# Editing a minibinder against ribosomal protein S8

The target is 30S ribosomal protein S8 from the DPANN group.

Target sequence: MDTLANSLNSLKIAEKMKKKNTAIKPASKLLGAVLNIFKEEGYIQGFDAKPESNEYVVSLKGSINECGAIKPRFAVKKDAWERYELRYLPAREIGTLVVATSQGLMPHEKAKEKGLGGRLICFIY

Starting binder sequence: SEEFRRRLAEFKRRKEEEGARMFDAAQDEYARKLAELKRRMAEEGGATEEEIEEEGERLFDEIFGRFFAEFSAVVERLKAELRQ

Co-folded model of the target and the binder:
């Protein structure tokens, strides 16, 4: 199976094994958008696409404690973020929920600032 | 300047309008295709709840992944127009 959940589990395992790099596939548009947020939020060093093998090569830096897809893709109203922070993140203001909004994929704190609701995609801390 | 401020406001308005339209379209497509997926799997029988959930996740990822790529391209085009 080539779901986001499988890809993030592979990423988590690679980090726990203290690898410096790992390849994850398939190089889907959603996975790429998620990885870009992980980079911007400081959880990975970066990533590069390898189109010939349909994969991303992620450069790890030991900053991931846990990550995973959120099932199901809950729809969250703009004033209901706290409930899901408490469910998926270890403490207030620690970690990131990645959310799909009308203004793109973004960290949940950014969605809160913009007054946007959306759908939960994954978590990382 | 006043002209730049006006152009920036128009950029933000168009970004908001396009984002809302494209996101709503993606949500409608997902809802429609998810309902069809569930109906088909119920008619065929033998599908587990886990299998249905996995296929629904793949459908979501495909549709919204496309939305993010397409919306990102729209935003880049609007940024280029703002710089003109």
């Amino acid at each position: 199976m080539d779901t986001l959940a499988n890809s993030l589990n592979s990423l988590k395992i690679a980090e726990k094994m203290k690898k410096k790099n790992t390849a994850i596939k398939p190089a889907s548009k959603l996975l790429g958008a998620v990885l870009n947020i992980f980079k911007e939020e400081g959880y990975i060093q970066g990533f590069d696409a390898k189109p010939e093998s349909n994969e991303y090569v992620v450069s790890l830096k030991g900053s991931i404690n846990e990550c995973g897809a959120i099932k199901p893709r809950f729809a969250v109203k703009k004033d209901a973020w706290e409930r899901y922070e408490l469910r998926y993140l270890p403490a207030r203001e620690i970690g990131t929920l990645v959310v799909a909004t009308s203004q793109g994929l973004m960290p949940h704190e950014k969605a809160k600032e913009k007054g946007l609701g959306g759908r939960l995609i994954c978590f990382i801390y | 300047s006043e002209e730049f401020r006006r152009r920036l406001a128009e950029f933000k308005r168009r970004k908001e309008e396009e984002g809302a339209r494209m996101f709503d379209a993606a949500q409608d497509e997902y809802a429609r295709k998810l309902a069809e997926l569930k109906r088909r799997m119920a008619e065929e029988g033998g599908a587990t709840e886990e299998e249905i959930e996995e296929e629904g996740e793949r459908l979501f990822d495909e549709i919204f992944g496309r939305f993010f790529a397409e919306f990102s391209a729209v935003v880049e085009r609007l940024k280029a127009e703002l710089r003109q």

No binding measurements enter this account; every structure and every effect is predicted.

## Round 1

Problem: For predicted binding, is Gln27Asp/Phe71Leu an upgrade or a downgrade from the starting design?

Solution: An upgrade. In the binder's first helix, Gln27 hydrogen-bonds to target Arg119, and Asp27 turns that link into a salt bridge. In the second helix, Leu71 rests against target Gln103 just as Phe71 does. Binder Phe68 and Ala69 lose contact with target Leu30 and Lys29, respectively. Charge pairing is a plausible source of the gain, though neither edit is tested alone. Both are carried forward.

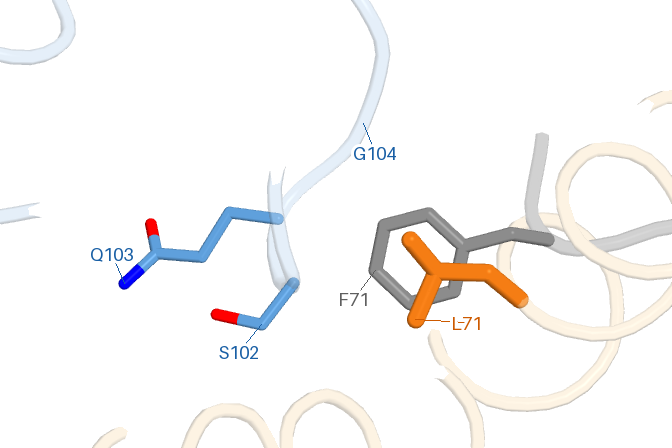
Phe71Leu beside target Ser102, Gln103 and Gly104, with the old side chain gray, the new one orange and target residues blue. These views use one predicted model apiece and draw its polar contacts as dashes; a bond that most other predictions lack is treated as absent in the text.

## Round 2

Problem: Would Gly19His hurt the binder's predicted grip on the target?

Solution: No, binding should hold steady. Glycine at this first-helix position only grazes target Ser102, and the much larger histidine does no more. The site seems too peripheral for added bulk to help. Gly19 stays.

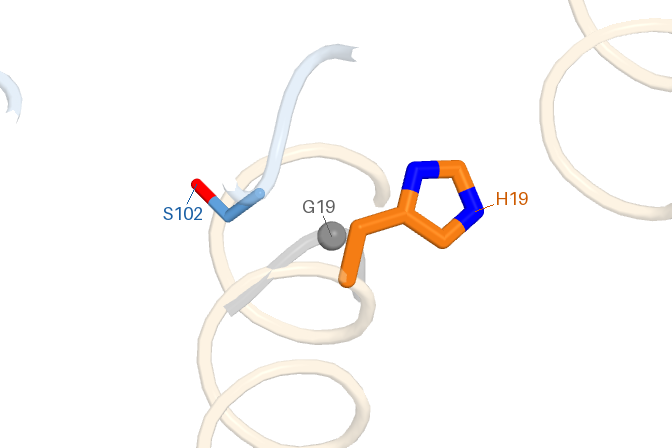
Gly19His near target Ser102.

## Round 3

Problem: Is complex formation predicted to be favoured or disfavoured by Asp27Ile/Thr48Ser?

Solution: Strongly disfavoured, and the variant cannot be placed reliably on the target. Isoleucine has no charge with which to keep Asp27's salt bridge to target Arg119. Binder Thr48 lies in a loop with no lasting target contact, so position 27 is the likelier cause. Neither edit is kept.

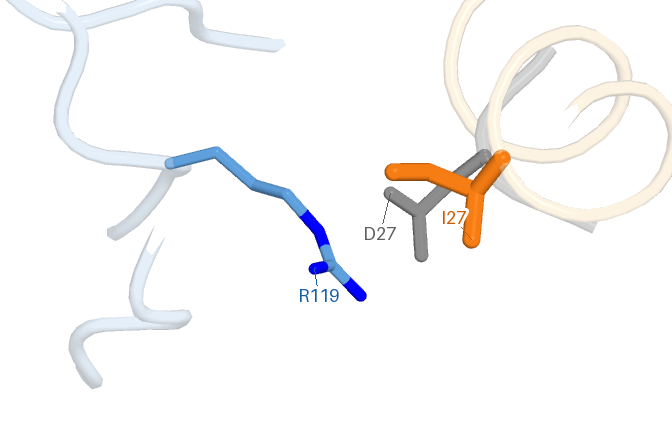
Asp27Ile beside target Arg119.

## Round 4

Problem: Is predicted binding better after Phe23Met/Glu54Asp/Glu57Pro/Asp61Gly, or not?

Solution: Not. It is far worse, with no dependable bound structure. In the best design so far, binder Phe23 lies across target Ala100, Thr101 and Ser102. Along the second helix, Glu54 touches target Met1, Glu57 touches target Thr3 and pairs with target Lys71, and Asp61 meets target Leu30. Proline and glycine both tend to destabilize helices, so the edits may undermine the scaffold as well as these contacts. The blame cannot be divided, and all are dropped.

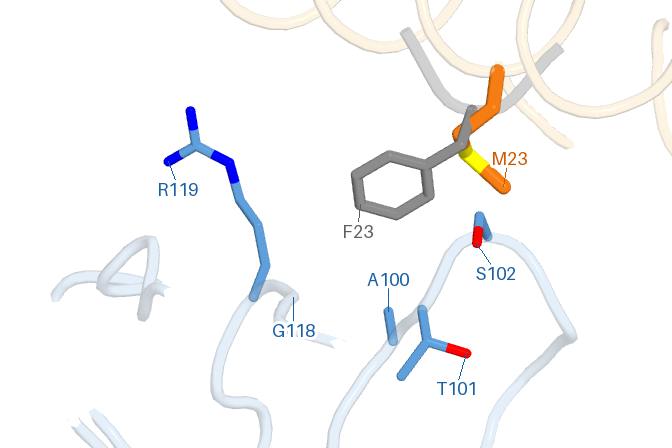
Phe23Met laid onto the earlier design's pose, near target Ala100, Thr101 and Ser102.

## Round 5

Problem: Would Asp27Ile/Lys38Leu be expected to bind any differently from the best design so far?

Solution: Yes, much more weakly, and its position on the target is again uncertain. Binder Lys38, in the first helix, makes no steady target contact. Ile27 has now fared badly with two different companion edits, both away from the interface, which strengthens the inference that target Arg119 needs a polar partner here. The variant is set aside.

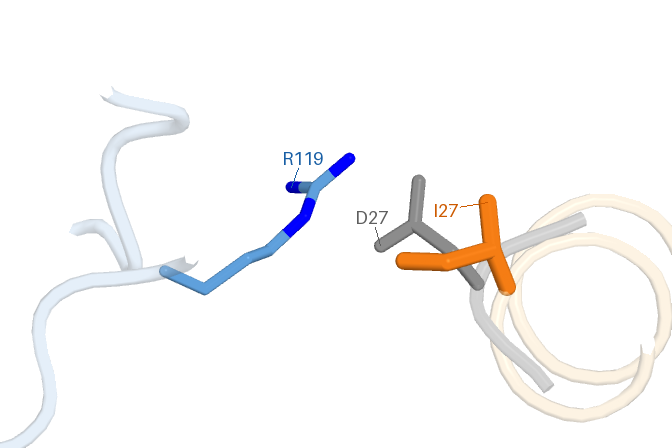
Asp27Ile and target Arg119.

## Round 6

Problem: In the prediction, is Phe68Leu an upgrade or a downgrade?

Solution: A large upgrade. On the binder's second helix, Phe68 sits against target Ala100, Gly104 and Leu105. Leucine keeps the Gly104 and Leu105 contacts and trades Ala100 for Leu30, on a target helix. As the only edit, it earns the credit. A smaller, more flexible side chain probably settles into this largely nonpolar patch more easily than a rigid ring. Leu68 is carried forward.

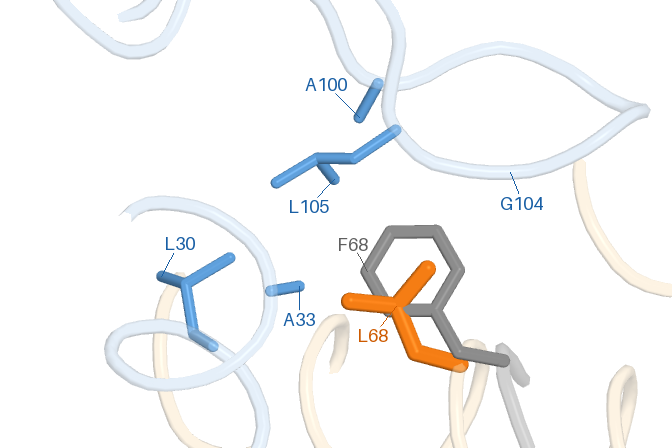
Phe68Leu among target Leu30, Ala33, Ala100, Gly104 and Leu105.

## Round 7

Problem: Would Glu57Met/Leu68Asn hurt the modelled grip?

Solution: No, it should stay about the same. Binder Met57 gives up the salt bridge to target Lys71 but lies along Lys71, Pro72 and Arg73 in that target loop. Binder Asn68 loses target Leu30 and Gly104, yet stays against Leu105 and hydrogen-bonds to its backbone. Elsewhere, binder Phe67 reaches target Thr101, while binder Tyr30 leaves target Arg119. Gains and losses may cancel, and modest size may matter more at position 68 than strict hydrophobicity. The best design so far is unchanged.

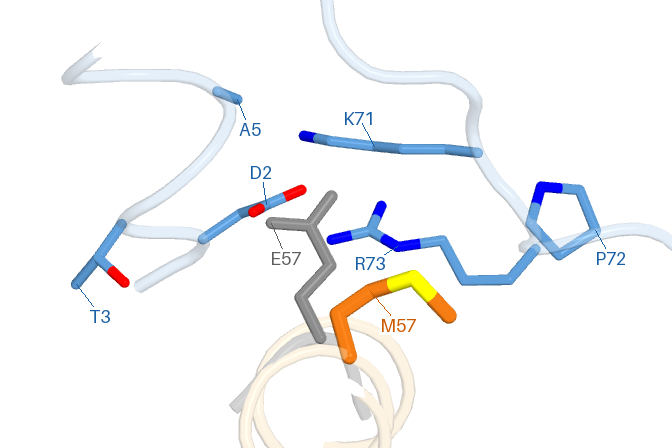
Glu57Met near target Thr3, Lys71, Pro72 and Arg73.

## Round 8

Problem: Does Ala20Leu/Phe23Ala/Glu54Asp/Leu68Tyr favour or disfavour the predicted complex?

Solution: It disfavours it heavily, leaving no trustworthy binding arrangement. Ala23 removes the ring that covers target Ala100, Thr101, Ser102 and Gly118, while Tyr68 restores an aromatic group where leucine outperforms phenylalanine. Either could be costly. Binder Ala20 and Glu54 only skim the target, so their edits seem less likely causes. None is kept.

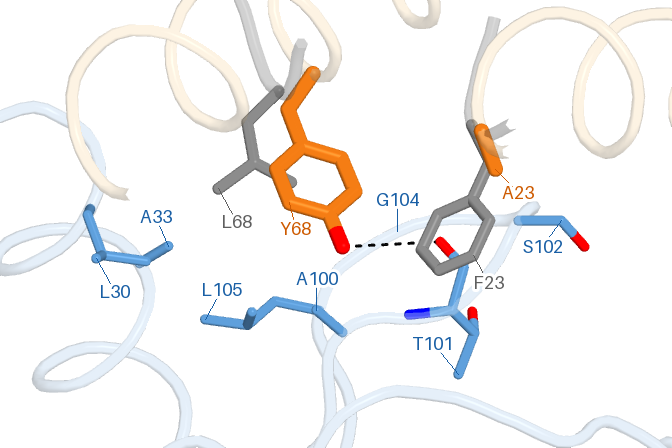
Leu68Tyr and Phe23Ala with target Leu30, Ala100, Ser102 and Leu105.

## Round 9

Problem: Is binding expected to be better after Gly65Ala/Leu68Pro, or not?

Solution: Not. It is much worse, and no convincing complex emerges. Proline replaces the leucine that meets target Leu30, Gly104 and Leu105, and it probably distorts the binder's second helix, since it cannot donate a backbone hydrogen bond. Binder Gly65 lightly brushes target Lys29 and Leu30; whether alanine fits there remains unresolved. Both edits are discarded.

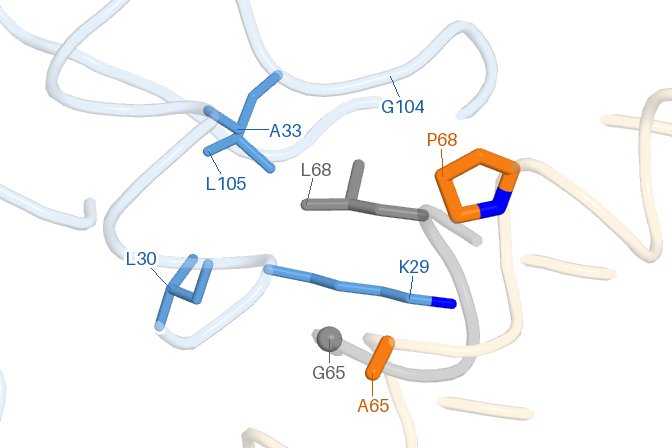
Leu68Pro and Gly65Ala near target Lys29, Leu30, Gly104 and Leu105.

## Round 10

Problem: Would Phe23Tyr/Ser72Glu change how the binder is predicted to hold the target?

Solution: Yes, it should hold more strongly. Binder Tyr23 stays against target Thr101 and Ser102, loses Ala100 and Gly118, and gains a hydrogen bond to the backbone of target Arg119. On the second helix, Ser72 has no steady partner, whereas the longer, negatively charged Glu72 forms a salt bridge with target Lys29. This round alone cannot say which new link matters. Both edits are carried forward.

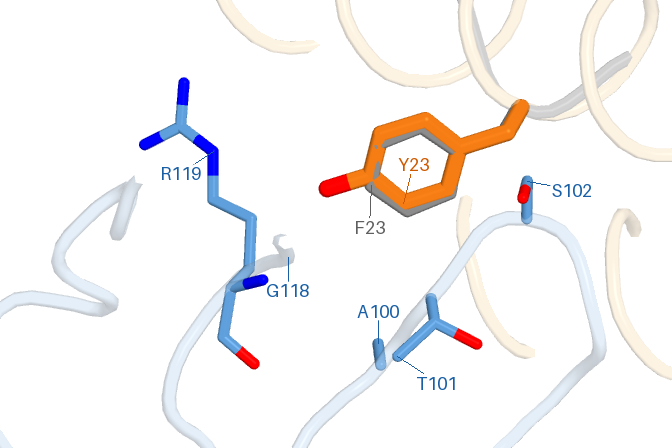
Phe23Tyr beside target Ala100, Thr101, Ser102, Gly118 and Arg119.

## Round 11

Problem: For computed binding, is Glu2Thr/Met22Leu/Ala31Val/Ala69Thr an upgrade or a downgrade?

Solution: An upgrade. Binder positions 2 and 22, in the first helix, have no stable target contact before or after. Val31 now just reaches target Arg119, and Thr69 grazes target Lys29 as alanine does. Binder Leu68 also gains contact with that lysine. These small shifts do not clearly explain the improvement. All four edits are carried forward.

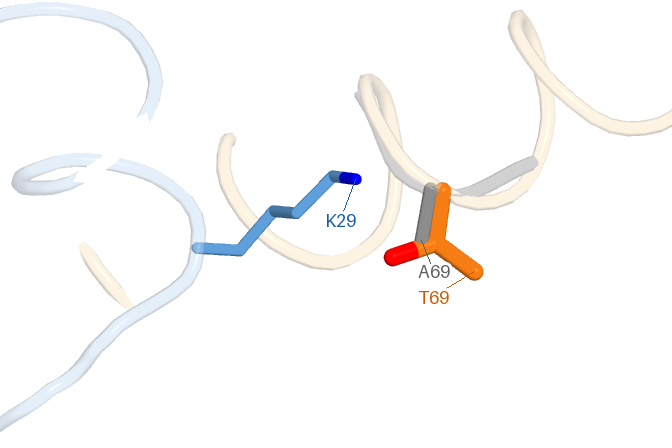
Ala69Thr near target Lys29.

## Round 12

Problem: Would Asp27Phe/Val31Glu hurt the predicted hold on the target?

Solution: Yes, it would weaken it greatly. Binder Phe27 leans on target Arg119, and the salt bridge passes to binder Glu31. Meanwhile, binder Tyr23 loses its hydrogen bond to that arginine's backbone, and binder Tyr30 and Phe60 lose their packing against the same residue. A salt bridge from a different position apparently cannot make up for disturbing this cluster. Neither edit is kept.

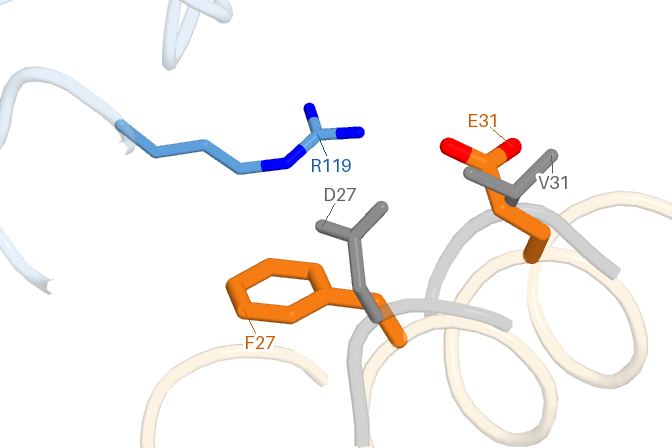
Asp27Phe and Val31Glu around target Arg119.

## Round 13

Problem: Is complex formation expected to be favoured or disfavoured by Tyr23Phe?

Solution: Neither; it is essentially unaffected. Without the hydroxyl, the binder loses its hydrogen bond to the backbone of target Arg119, but the ring regains target Ala100 and Gly118. Either aromatic residue serves, which suggests that Glu72 contributes more of the gain in round 10. Tyr23 stays.

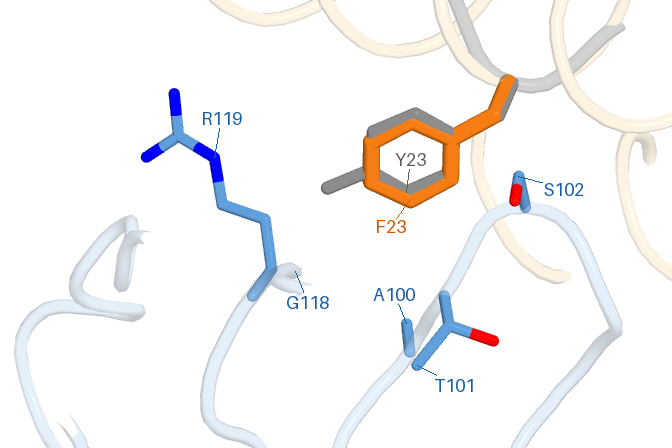
Tyr23Phe with target Ala100, Thr101, Ser102, Gly118 and Arg119.

## Round 14

Problem: Is modelled binding better after Val31Asp/Phe67Thr/Thr69Arg/Leu71Thr, or not?

Solution: Not. It is far worse, and the binder has no well-defined placement. Binder Phe67 and Leu71 normally cover target Ser102 and Gln103. Threonine is shorter and less comfortable in a helix, so it may leave that target loop uncovered. Binder Arg69 could also repel target Lys29, while Asp31 adds a charge near target Arg119. No single cause is isolated, and all are dropped.

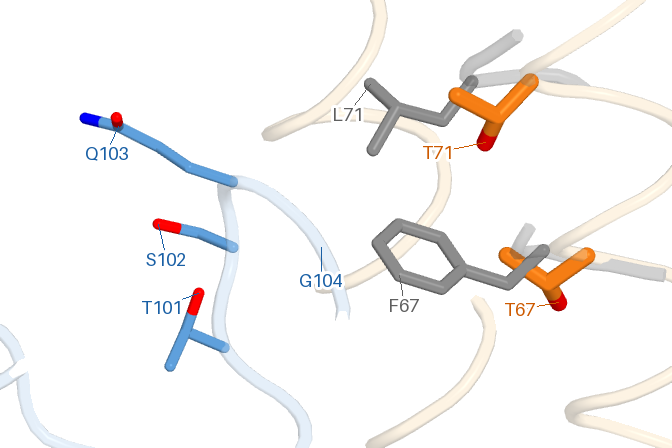
Phe67Thr and Leu71Thr along target Thr101, Ser102, Gln103 and Gly104.

## Round 15

Problem: Is Glu53Trp/Asp61Met predicted to bind any differently from the best design so far?

Solution: No, essentially no differently. On the binder's second helix, Trp53 lies against target Lys71, as the glutamate does. Met61 loses the salt bridge to target Arg73 but keeps target Leu30 and adds Thr3. Binder Glu50 picks up a salt bridge with target Lys71. This region seems able to exchange charge pairing for packing. The edits are not carried forward.

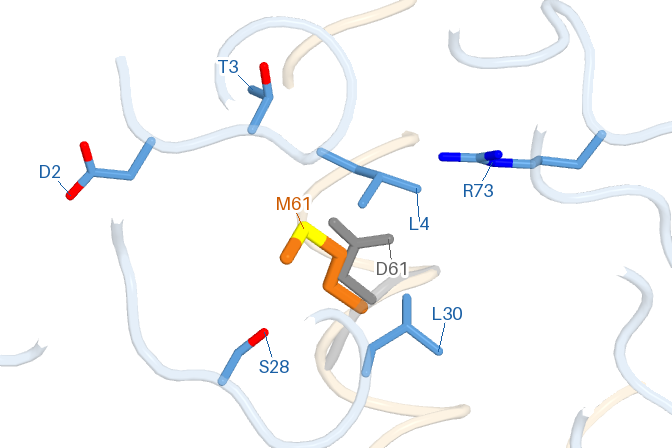
Asp61Met near target Thr3, Leu4, Leu30 and Arg73.

## Round 16

Problem: As predicted, is Glu16Arg/Asp27Asn/Arg58Lys/Phe60Pro an upgrade or a downgrade?

Solution: A severe downgrade, with no credible bound arrangement. Binder Phe60 nests among target Leu30, Arg73, Arg119 and Ile121; proline removes that ring and probably kinks the second helix. Asn27 also gives up the charge facing target Arg119. Binder positions 16 and 58 make only glancing contact, so are weaker suspects. None of the edits is kept.

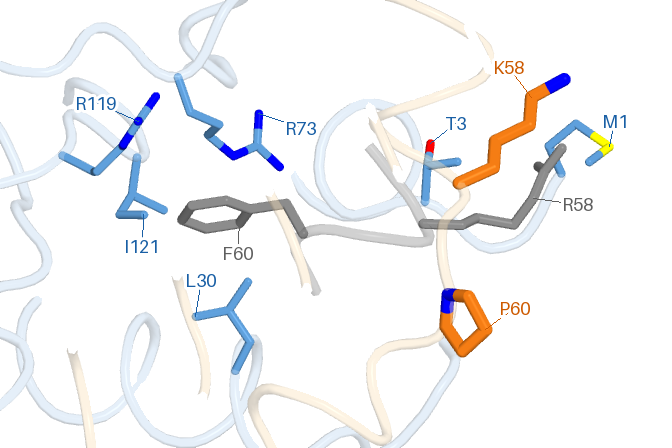
Phe60Pro and Arg58Lys laid onto the earlier design's pose, near target Met1, Leu30, Arg73, Arg119 and Ile121.

## Round 17

Problem: Would Phe60Gln/Leu71Ser hurt the binder's computed grip?

Solution: Yes, it would weaken it sharply, and where the binder sits becomes unclear. Glutamine suits a helix but brings a polar amide toward target Leu30 and Ile121. Serine is probably too short to replace binder Leu71 against target Gln103. Lost nonpolar packing is a reasonable explanation, at either site or both. The variant is discarded.

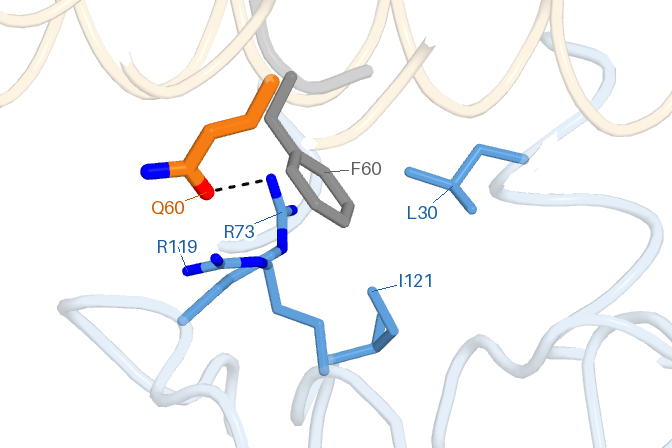
Phe60Gln among target Leu30, Arg73, Arg119 and Ile121.

## Round 18

Problem: Is the modelled complex favoured or disfavoured by Glu16Arg/Asp27Glu/Arg58Glu/Phe60Leu?

Solution: Neither; it comes out about level. Binder Glu27 preserves the salt bridge to target Arg119 and packs against it too. Leu60 loses that arginine but retains target Leu30, Arg73 and Ile121. Binder positions 16 and 58 remain marginal.

Elsewhere, binder Tyr23 gains packing and a backbone hydrogen bond at target Ala100, and binder Glu53 pairs with target Lys71. Binder Asp61 loses target Leu30 and Arg73, and binder Leu68 loses target Leu105. Keeping an acid at 27 and a hydrophobic residue at 60 may be what makes this reshuffling tolerable. The best design so far stands.

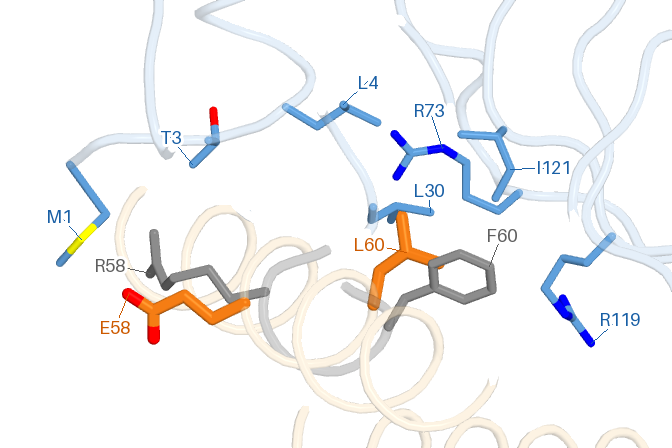
Phe60Leu and Arg58Glu near target Met1, Leu30, Arg73, Arg119 and Ile121.

## Round 19

Problem: Is predicted binding better after Leu22Ala/Tyr23Phe, or not?

Solution: Not better; about unchanged. Binder position 22 has no steady target contact with either side chain. Phe23 again exchanges the hydrogen bond to target Arg119's backbone for packing on target Ala100 and Gly118, supporting the view that the two rings are interchangeable. Neither edit is kept.

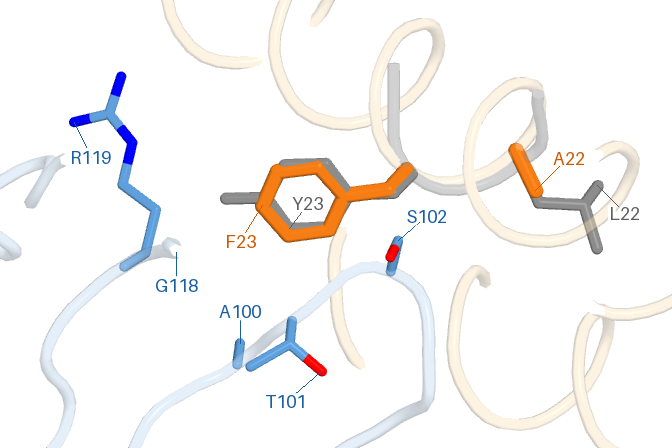
Tyr23Phe and Leu22Ala near target Ala100, Thr101, Ser102, Gly118 and Arg119.

## What this target wants

The best design overall comes from round 11 and carries Glu2Thr/Met22Leu/Phe23Tyr/Gln27Asp/Ala31Val/Phe68Leu/Ala69Thr/Phe71Leu/Ser72Glu. It is predicted to bind far better than the starting design, and its interface is modelled with confidence.

Final binder sequence: STEFRRRLAEFKRRKEEEGARLYDAADDEYVRKLAELKRRMAEEGGATEEEIEEEGERLFDEIFGRFLTELEAVVERLKAELRQ

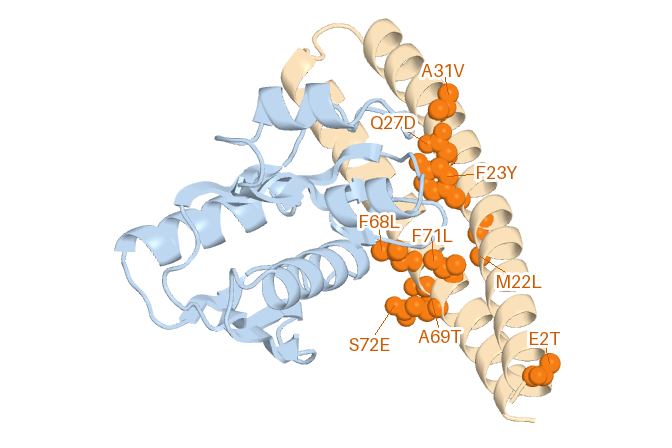
The whole final complex, with the target pale blue, the binder pale orange and side chains that differ from the start shown as orange spheres.

On the binder's first helix, the predictions favor an acid at position 27 to pair with target Arg119, with Tyr30 packed alongside. They also favor phenylalanine or tyrosine at 23, over target Thr101 and Ser102.

On the second helix, they favor a sizeable hydrophobic residue at 60, against target Leu30 and Ile121, and leucine rather than an aromatic ring at 68, between target Leu30 and Leu105. The latter is the clearest single gain, although asparagine there is tolerated alongside Met57. Binder Phe64, Phe67 and Leu71 extend the packing over target Ala100, Ser102 and Gln103.

Acids suit the target's surrounding positive charges: binder Glu72 pairs with target Lys29, and binder Glu57 and Asp61 with target Arg73. Glu57 also hydrogen-bonds to target Thr3 and the backbone of Leu4 and Ala5. Even so, positions 57 and 61 each accept methionine in the combinations tried.

The predictions argue against a nonpolar residue at binder position 27, proline in the second helix, loss of the ring at 23, and polar replacements at 60, 67 and 71. These warnings all come from variants with several edits, so each is an inference rather than an isolated effect.